Biochemist: What surface does the binder cover on this archaeal DUF7718 domain-containing protein?

Structural biologist: A patch of strands and loops near the N-terminus, plus the start of a helix farther along the chain. It mixes hydrophobic side chains with lysines.

Biochemist: The target sequence is: MGMKEIYVKDLDLGHKRRLIKKLYKVKKSKEYPIGLKFCIQYLYQRNDEWLEIVRIDNYLHQNKPGTHIHLFNKEQVKREELTFKEAEIRAEETAEKIIGFLEGEKNGKD

The starting antibody Fv is: VH: EVQLVQSGAEVKKPGSSVKVSCKASGGTFSIEDFSWVRQAPGQGLEWMGGYIHYVDLTNYAQKFQGRVTITADESTSTAYMELSSLRSEDTAVYYCARIDFVESSITGLVQWVLDYWGQGTLVTVSS VL: DIQMTQSPSSLSASVGDRVTITCRASQSIDTDLNWYQQKPGKAPKLLIYDASSLQSGVPSRFSGSGSGTDFTLTISSLQPEDFATYYCQQEHGLLYTFGQGTKLEIK

This is the structural model for those sequences.
């Protein structure tokens, strides 16, 4: 059982930020009741490495369906019901807060 | 039974805009995912664009990019299509159609079909 | 852009005939092809989805086949109510494209 990629957008936002949006057709199921799978990734480049600051997706996590928010350096996954567009907005807002802390750490070091 | 009811016929001058509405009626059905398709007199069907609610994604045929705006009002279960800078060749019947997500019997993957259509709205563009 | 080309553009046939209409895609679309029937003054009606799956309520004399770039719609025994224009439509991705249509006249 496969999936079919129907939308991928990889955006260079400047200032070492990158947004990747993916949408797939999959089999309809309890987990994917309209047969759509998505992933939104907000990345930040630090020391020439792209770090995944926020990932929001709707695929299974610990056998629990629904939309999940994955944060930089956090093992716990937050669950929030978001559409694809709402997830994009949330990812940008959340990632910028995290990046602000990361940049503040750099500036605040001796 | 699901019915899609479109706004009435319109006569427009070149250079103006038209906004056509499409409302689901009957039962508990709402229109969330839809396409707009037009048909000029004596011509074939031409897909203009569509909207997928779950992903809040609007997509337009290249021919109409920049002139068409597709929106939805969730509170009233109404889809809209607005076409600007009208020309005589925009004279057509404009249809809304629901996107339904059905399972392929071959692959199991979801397929997107236009299973319910509105009655059509004639837009005439003339001087 | 995926272009869909139907053949023939128009066709006359008698009641009881077997009719075949073809549709060709400009690139492979797997089985992501639907067929619609449209009678004069009416909205189109979905007949077949996913190349070969018959929509509920559509008579079994209608069938579809094909994959990749070449697809056919077949009416096994033409009935008077089958006078209509038939359209194929691809849904391979987010951009839909219709064929130009095949007008079927019964004579």
């Amino acid at each position: 059982m496969g999936m079919k990629e129907i939308y991928v957008k990889d955006l260079d936002l400047g200032h070492k930020r990158r947004l990747i949006k993916k949408l797939y057709k999959v089999k309809k199921s309890k987990e994917y009741p309209i047969g759509l799978k998505f992933c939104i990734q907000y990345l930040y480049q630090r020391n020439d490495e792209w770090l995944e600051i926020v990932r929001i997706d709707n695929y299974l996590h610990q056998n629990k369906p629904g939309t999940h928010i994955h944060l930089f350096n956090k093992e716990q996954v937050k669950r929030e019901e978001l559409t694809f567009k709402e997830a994009e907005i949330r990812a940008e807002e959340t990632a910028e807060k995290i990046i602000g802390f990361l940049e503040g750490e750099k500036n605040g070091k001796d | 039974e699901v019915q899609l009811v479109q706004s009435g016929a319109e006569v427009k001058k070149p250079g103006s805009s038209v906004k056509v509405s499409c409302k689901a009626s009957g039962g508990t059905f709402s229109i969330e995912d839809f396409s707009w398709v037009r048909q000029a007199p004596g011509q074939g069907l031409e897909w203009m664009g569509g909207y997928i609610h779950y992903v809040d994604l609007t997509n337009y045929a290249q021919k109409f990019q920049g002139r068409v705006t597709i929106t939805a009002d969730e509170s009233t279960s109404t889809a809209y299509m607005e076409l600007s800078s009208l020309r005589s060749e925009d004279t057509a019947v404009y249809y809304c159609a629901r996107i339904d997500f059905v399972e392929s019997s071959i692959t199991g993957l979801v397929q997107w079909v236009l299973d319910y259509w509105g009655q059509g709205t004639l837009v005439t563009v003339s001087s | 852009d995926i272009q869909m080309t139907q053949s023939p553009s128009s066709l006359s046939a008698s009641v009881g005939d077997r009719v075949t209409i073809t549709c060709r895609a400009s690139q492979s679309i797997d089985t992501d092809l639907n067929w619609y029937q449209q009678k004069p003054g009416k909205a189109p009606k979905l007949l077949i989805y996913d190349a070969s799956s018959l929509q509920s309520g559509v008579p079994s004399r209608f069938s579809g086949s094909g994959s990749g770039t070449d697809f056919t719609l077949t009416i096994s025994s033409l009935q008077p109510e089958d006078f209509a224009t038939y359209y194929c439509q691809q849904e391979h991705g987010l951009l839909y494209t219709f064929g130009q249509g095949t007008k079927l006249e019964i004579k």

Structural biologist: Numbering runs sequentially along each chain, and binder residues carry VH or VL. All structures and outcomes come from comparing predicted interfaces, with nothing measured. Each round tests a mutation against the parent sequence, the best design so far.

Biochemist: Is VH V102->D, in CDR-H3, predicted to be a poorer binder than the starting design?

Structural biologist: Yes, a poorer one, so valine stays. The mutation trades a hydrophobic side chain for a charge, but neither design settles into a reliable pose, so contacts cannot explain the result.

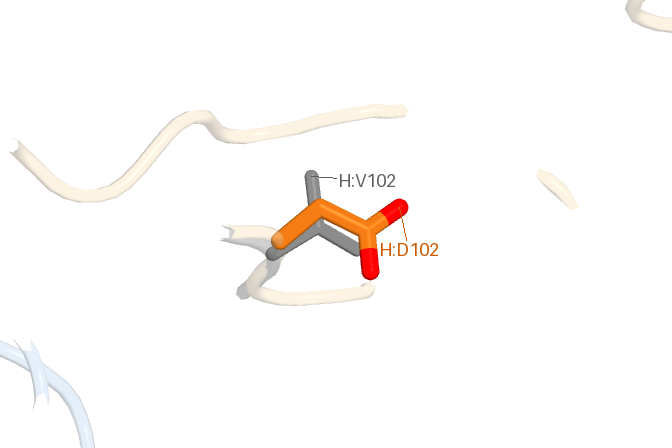
VH V102->D has no target residue near enough to draw; close-ups show the old side chain in gray, the new in orange and target residues in blue. Here and below, any dashes link polar atoms that lie close in one sampled model; the text counts only contacts that most of the models share.

Biochemist: How would you categorise VH D56->G, in CDR-H2?

Structural biologist: Affinity-enhancing, by prediction, and it enters the parent sequence. With aspartate there is no dependable pose; with glycine there is one, in which the residue grazes target K85. Glycine has no side chain to pack, so I infer that its small size or backbone freedom helps the loop settle.

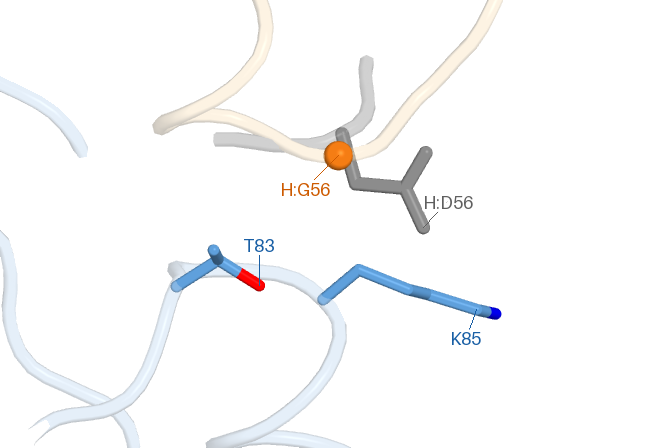
VH D56->G is shown with target T83 and K85.

Biochemist: Should I expect VH N59->D, also in CDR-H2, to boost binding?

Structural biologist: No, expect a decline, so asparagine stays. Neither residue touches the target consistently, leaving the result unexplained. Evidently, adding negative charge is not enough by itself, even against a lysine-rich surface.

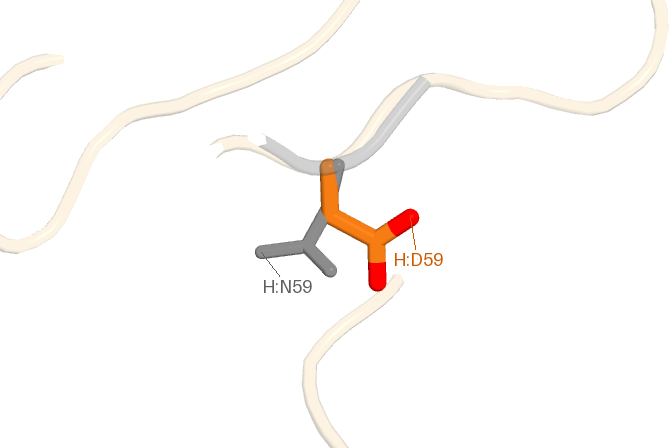
VH N59->D is shown, with no target residue in drawing range.

Biochemist: With VH I52->L in the same loop, would the binder hold the target more firmly?

Structural biologist: No, less firmly in the prediction, and we keep isoleucine. It brushes target I34, whereas leucine makes no lasting contact. That is little to lose, so isoleucine's branching close to the backbone may also matter for the loop's shape.

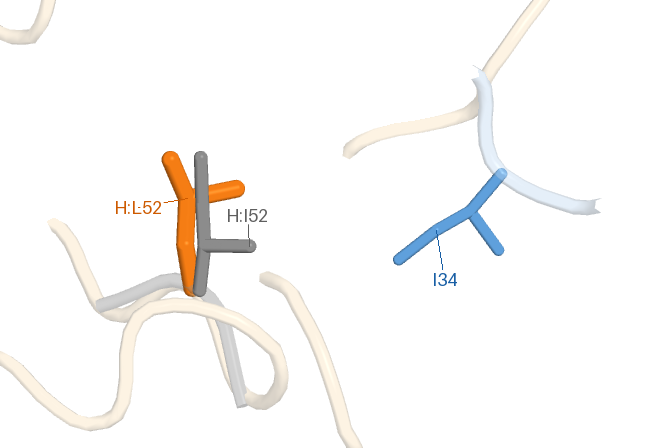
VH I52->L is shown with target I34.

Biochemist: Tell me what VH G108->L, in CDR-H3, does to affinity.

Structural biologist: It leaves predicted affinity about the same, so the parent sequence keeps glycine. Glycine skims target K27 and K28, while leucine rests against K27 alone. A lysine's hydrocarbon stem can accept hydrophobic packing, but here the exchange brings no clear benefit.

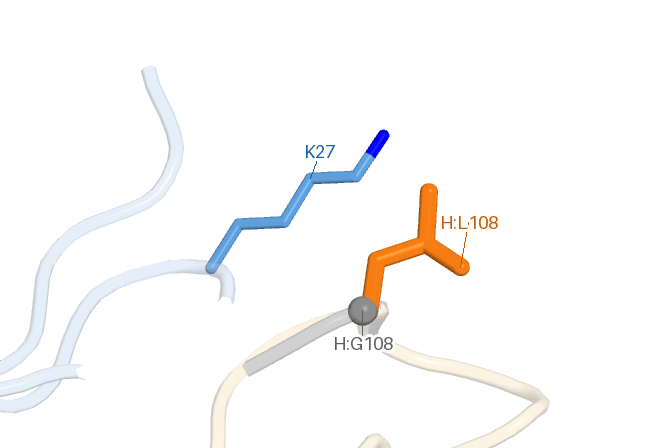
VH G108->L is shown with target K27.

Biochemist: Next door is VH L109->F. Is that variant a poorer binder than the parent sequence?

Structural biologist: No, it is predicted to bind better, and we carry it forward. Leucine lies against target G2, K4 and V26; phenylalanine keeps those and adds K25 and K27. Its broad ring probably suits this spread of backbone and lysine stems.

The surroundings shift too. VH Y54 gains packing with target T83, while VH E103 packs against target K28 and VH G108 hydrogen-bonds to it, backbone to backbone. Lost are the backbone hydrogen bonds of VH V55 with target K85 and VH F101 with target K28, along with VH V110's packing against target K25.

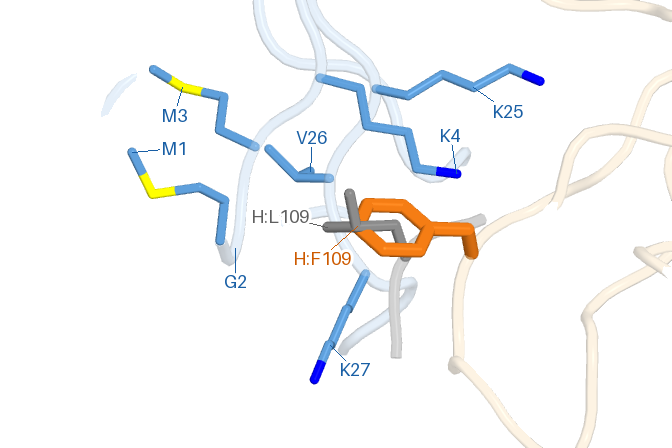
VH L109->F is shown with target M1 through K4 and K25 through K27.

Biochemist: Which category does VH Y54->N, in CDR-H2, fall into?

Structural biologist: The prediction is affinity-reducing, so tyrosine remains. It nestles against target I34, L36, F38, T83 and F84, a largely hydrophobic cluster. Asparagine retains only the I34 packing and the backbone hydrogen bond with F84. VH V55 gains a backbone bond to target K85, and VH L57 moves from target Y7 to K85, but that apparently cannot replace the ring.

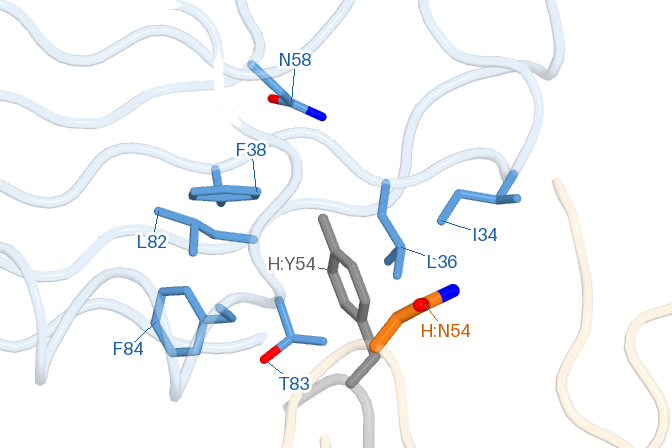
VH Y54->N is shown with target residues including I34, L36, F38, T83 and F84.

Biochemist: Should I expect a boost from VL L94->I, in CDR-L3?

Structural biologist: No, a decline is predicted, and leucine stays. It contacts both I6 and Y7 on a target strand, whereas isoleucine reaches only I6. The two are equally large and similarly hydrophobic, so shape is the likely difference.

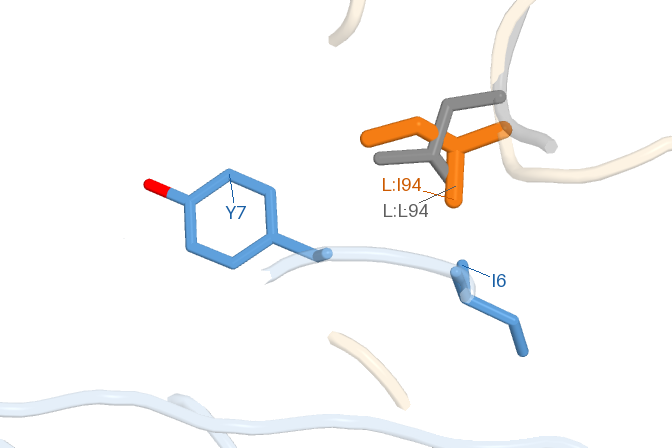
VL L94->I is shown with target I6 and Y7.

Biochemist: If that loop carried VL E91->Y, would the grip be firmer?

Structural biologist: No, the modelled grip is weaker, so we retain glutamate. Its salt bridge with target K25 gives way to a hydrogen bond involving backbone, and VH V110 loses its own backbone bond to K25. That lysine appears to favor a charged partner here.

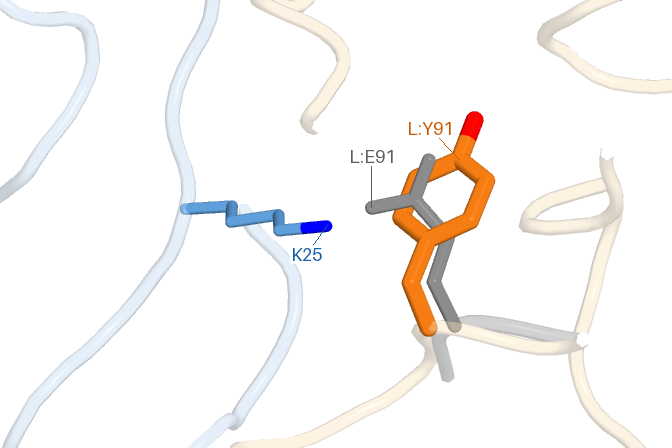
VL E91->Y is shown with target K25.

Biochemist: What does VH V110->M, in CDR-H3, do to affinity?

Structural biologist: It raises predicted affinity and joins the parent sequence. Methionine keeps the backbone hydrogen bond to target K25 but gives up valine's packing against target K28. The gains lie elsewhere: VH F101 packs against target L36, VH E103 forms a salt bridge with target K28, and VH Q111 hydrogen-bonds to target K25. Perhaps the flexible, unbranched side chain lets its neighbors seat better.

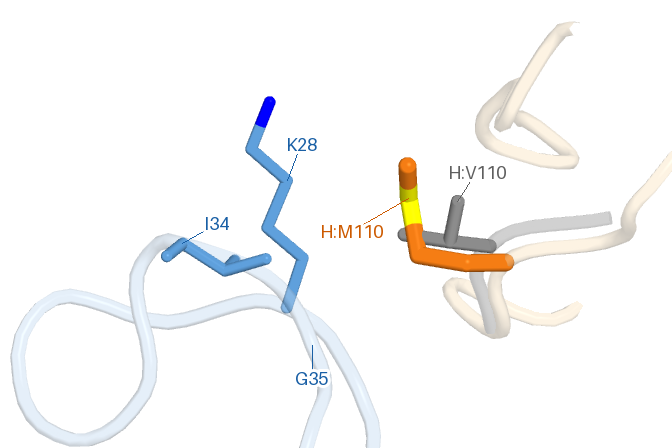
VH V110->M is shown with target K28, I34 and G35.

Biochemist: Does VH I52->M, in CDR-H2, make a poorer binder than this parent sequence?

Structural biologist: Yes, poorer by prediction, so isoleucine stays again. Neither residue holds a regular target contact now, but the neighboring VH Y51 loses its hydrogen bond to target K85. Both leucine and methionine lack isoleucine's branch near the backbone, which suggests a role in bracing the loop.

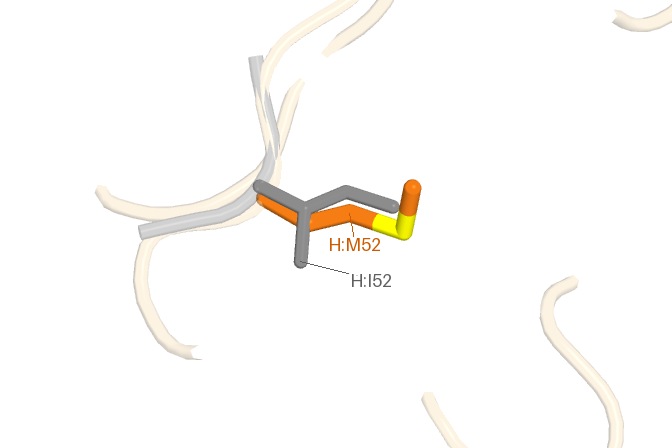
VH I52->M is shown, with no target residue close enough to include.

Biochemist: How do you classify VH V55->F, in the same loop?

Structural biologist: Strongly affinity-reducing in the prediction, and valine remains. It fits against target L23 and F84. Phenylalanine keeps L23, swaps F84 for L36 and adds a backbone hydrogen bond with target K85. However, VH Y51 and VH Y54 lose their hydrogen bonds to K85, and VH L57 leaves target Y7. I infer that the ring is too bulky and displaces the loop.

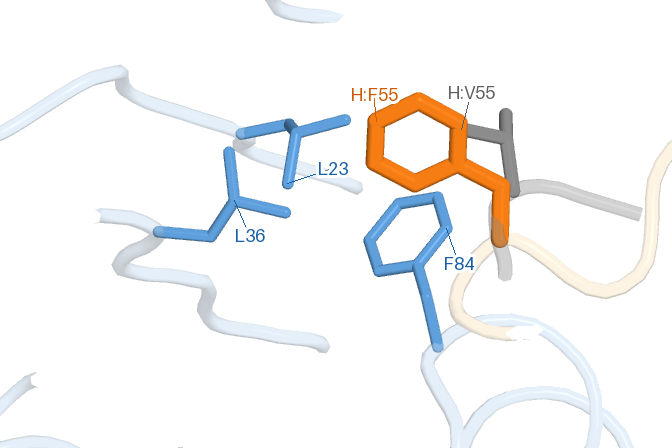
VH V55->F is shown with target L23, L36 and F84.

Biochemist: Is VH G56->N likely to boost binding?

Structural biologist: No, expect a decline, so glycine is kept. Asparagine packs against target K85, which glycine only grazes, and VH M110 picks up target K28. Yet VH Y54 loses its backbone hydrogen bond with target F84. Glycine outperforms both aspartate and neutral asparagine, which points to size or backbone geometry more than charge.

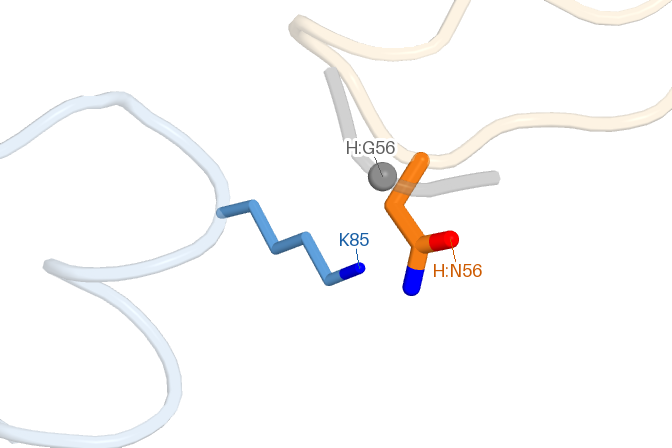
VH G56->N is shown with target K85.

Biochemist: Would VH H53->Q, also in CDR-H2, give a firmer hold?

Structural biologist: No, a looser one is predicted, and histidine stays. It touches target K85 lightly, while glutamine finds no consistent partner. So faint a contact does little to explain the result.

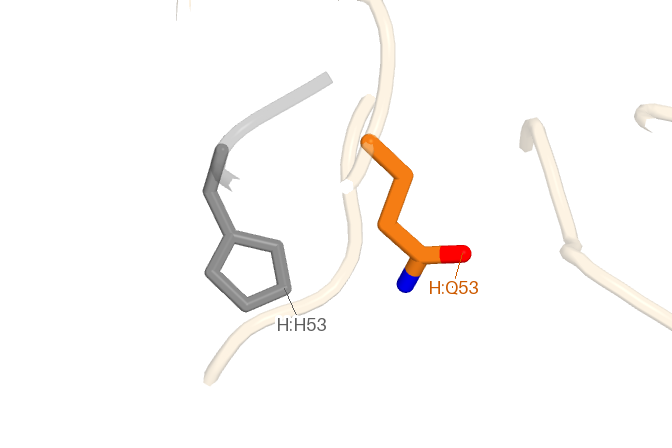
VH H53->Q is shown with the old binder laid onto the new pose and no target residue near enough to draw.

Biochemist: Tell me how VL L94->Y, in CDR-L3, affects affinity.

Structural biologist: It lowers predicted affinity sharply, so leucine is retained. Leucine packs against target I6, which tyrosine hardly reaches despite its size. Changes spread across the interface: VH F101 loses target L36, VH E103 loses its salt bridge with target K28, and VH F109 trades target G2 for M3. VH M110 gains packing with target K28 and VL D30 a salt bridge with target K4, apparently without compensating. As with isoleucine, a mismatch in shape seems likely.

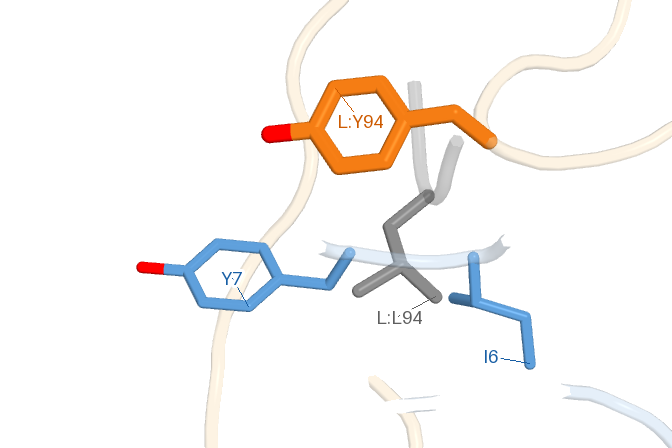
VL L94->Y is shown with target I6 and Y7.

Biochemist: Which design comes out best overall?

Structural biologist: The one carrying VH D56->G / VH L109->F / VH V110->M. It is predicted to bind far better than the start, though confidence in its interface is only moderate.

Its sequence is: VH: EVQLVQSGAEVKKPGSSVKVSCKASGGTFSIEDFSWVRQAPGQGLEWMGGYIHYVGLTNYAQKFQGRVTITADESTSTAYMELSSLRSEDTAVYYCARIDFVESSITGFMQWVLDYWGQGTLVTVSS VL: DIQMTQSPSSLSASVGDRVTITCRASQSIDTDLNWYQQKPGKAPKLLIYDASSLQSGVPSRFSGSGSGTDFTLTISSLQPEDFATYYCQQEHGLLYTFGQGTKLEIK

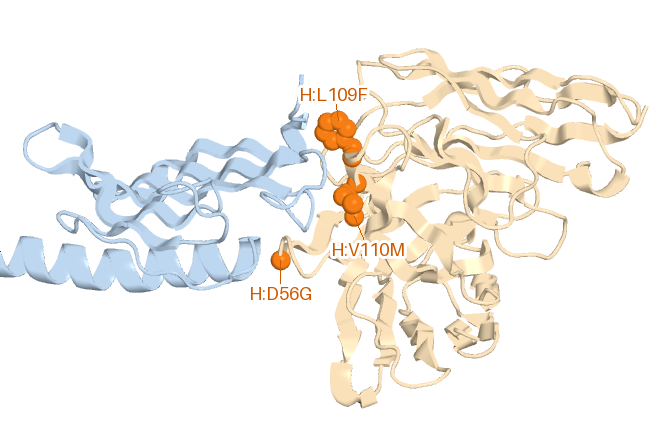
The final complex shows the target in pale blue, the binder in pale orange and side chains that differ from the start as orange spheres.

Biochemist: So what does this target want from a binder?

Structural biologist: The predictions favor closely fitted hydrophobic groups, with polar partners for the lysines. They favor an aromatic ring at VH 54 against target I34, L36, T83 and F84, and another at VH 109 across target G2, K4 and K25 through K27. Smaller aliphatic residues suit the other tested packing sites: valine at VH 55 for target L23 and F84, and leucine at VL 94 for target I6. VH W112, never varied, covers target I6, K25 and L36.

Among the charges, VL E91 pairs with target K25, and the untested VL D32 and VH E103 pair with target K4 and K25, and with target K28, respectively. Glycine at VH 56, isoleucine at VH 52 and methionine at VH 110 seem to help indirectly, by positioning their loops.

The predictions argue against bulky rings at VH 55 or VL 94, a small polar residue at VH 54, removing the charge at VL 91, and adding acids with no lysine partner. Above all, they favor preserving CDR-H2's hydrogen bonds to target F84 and K85, since a new contact at the mutated site can come at the expense of its neighbors.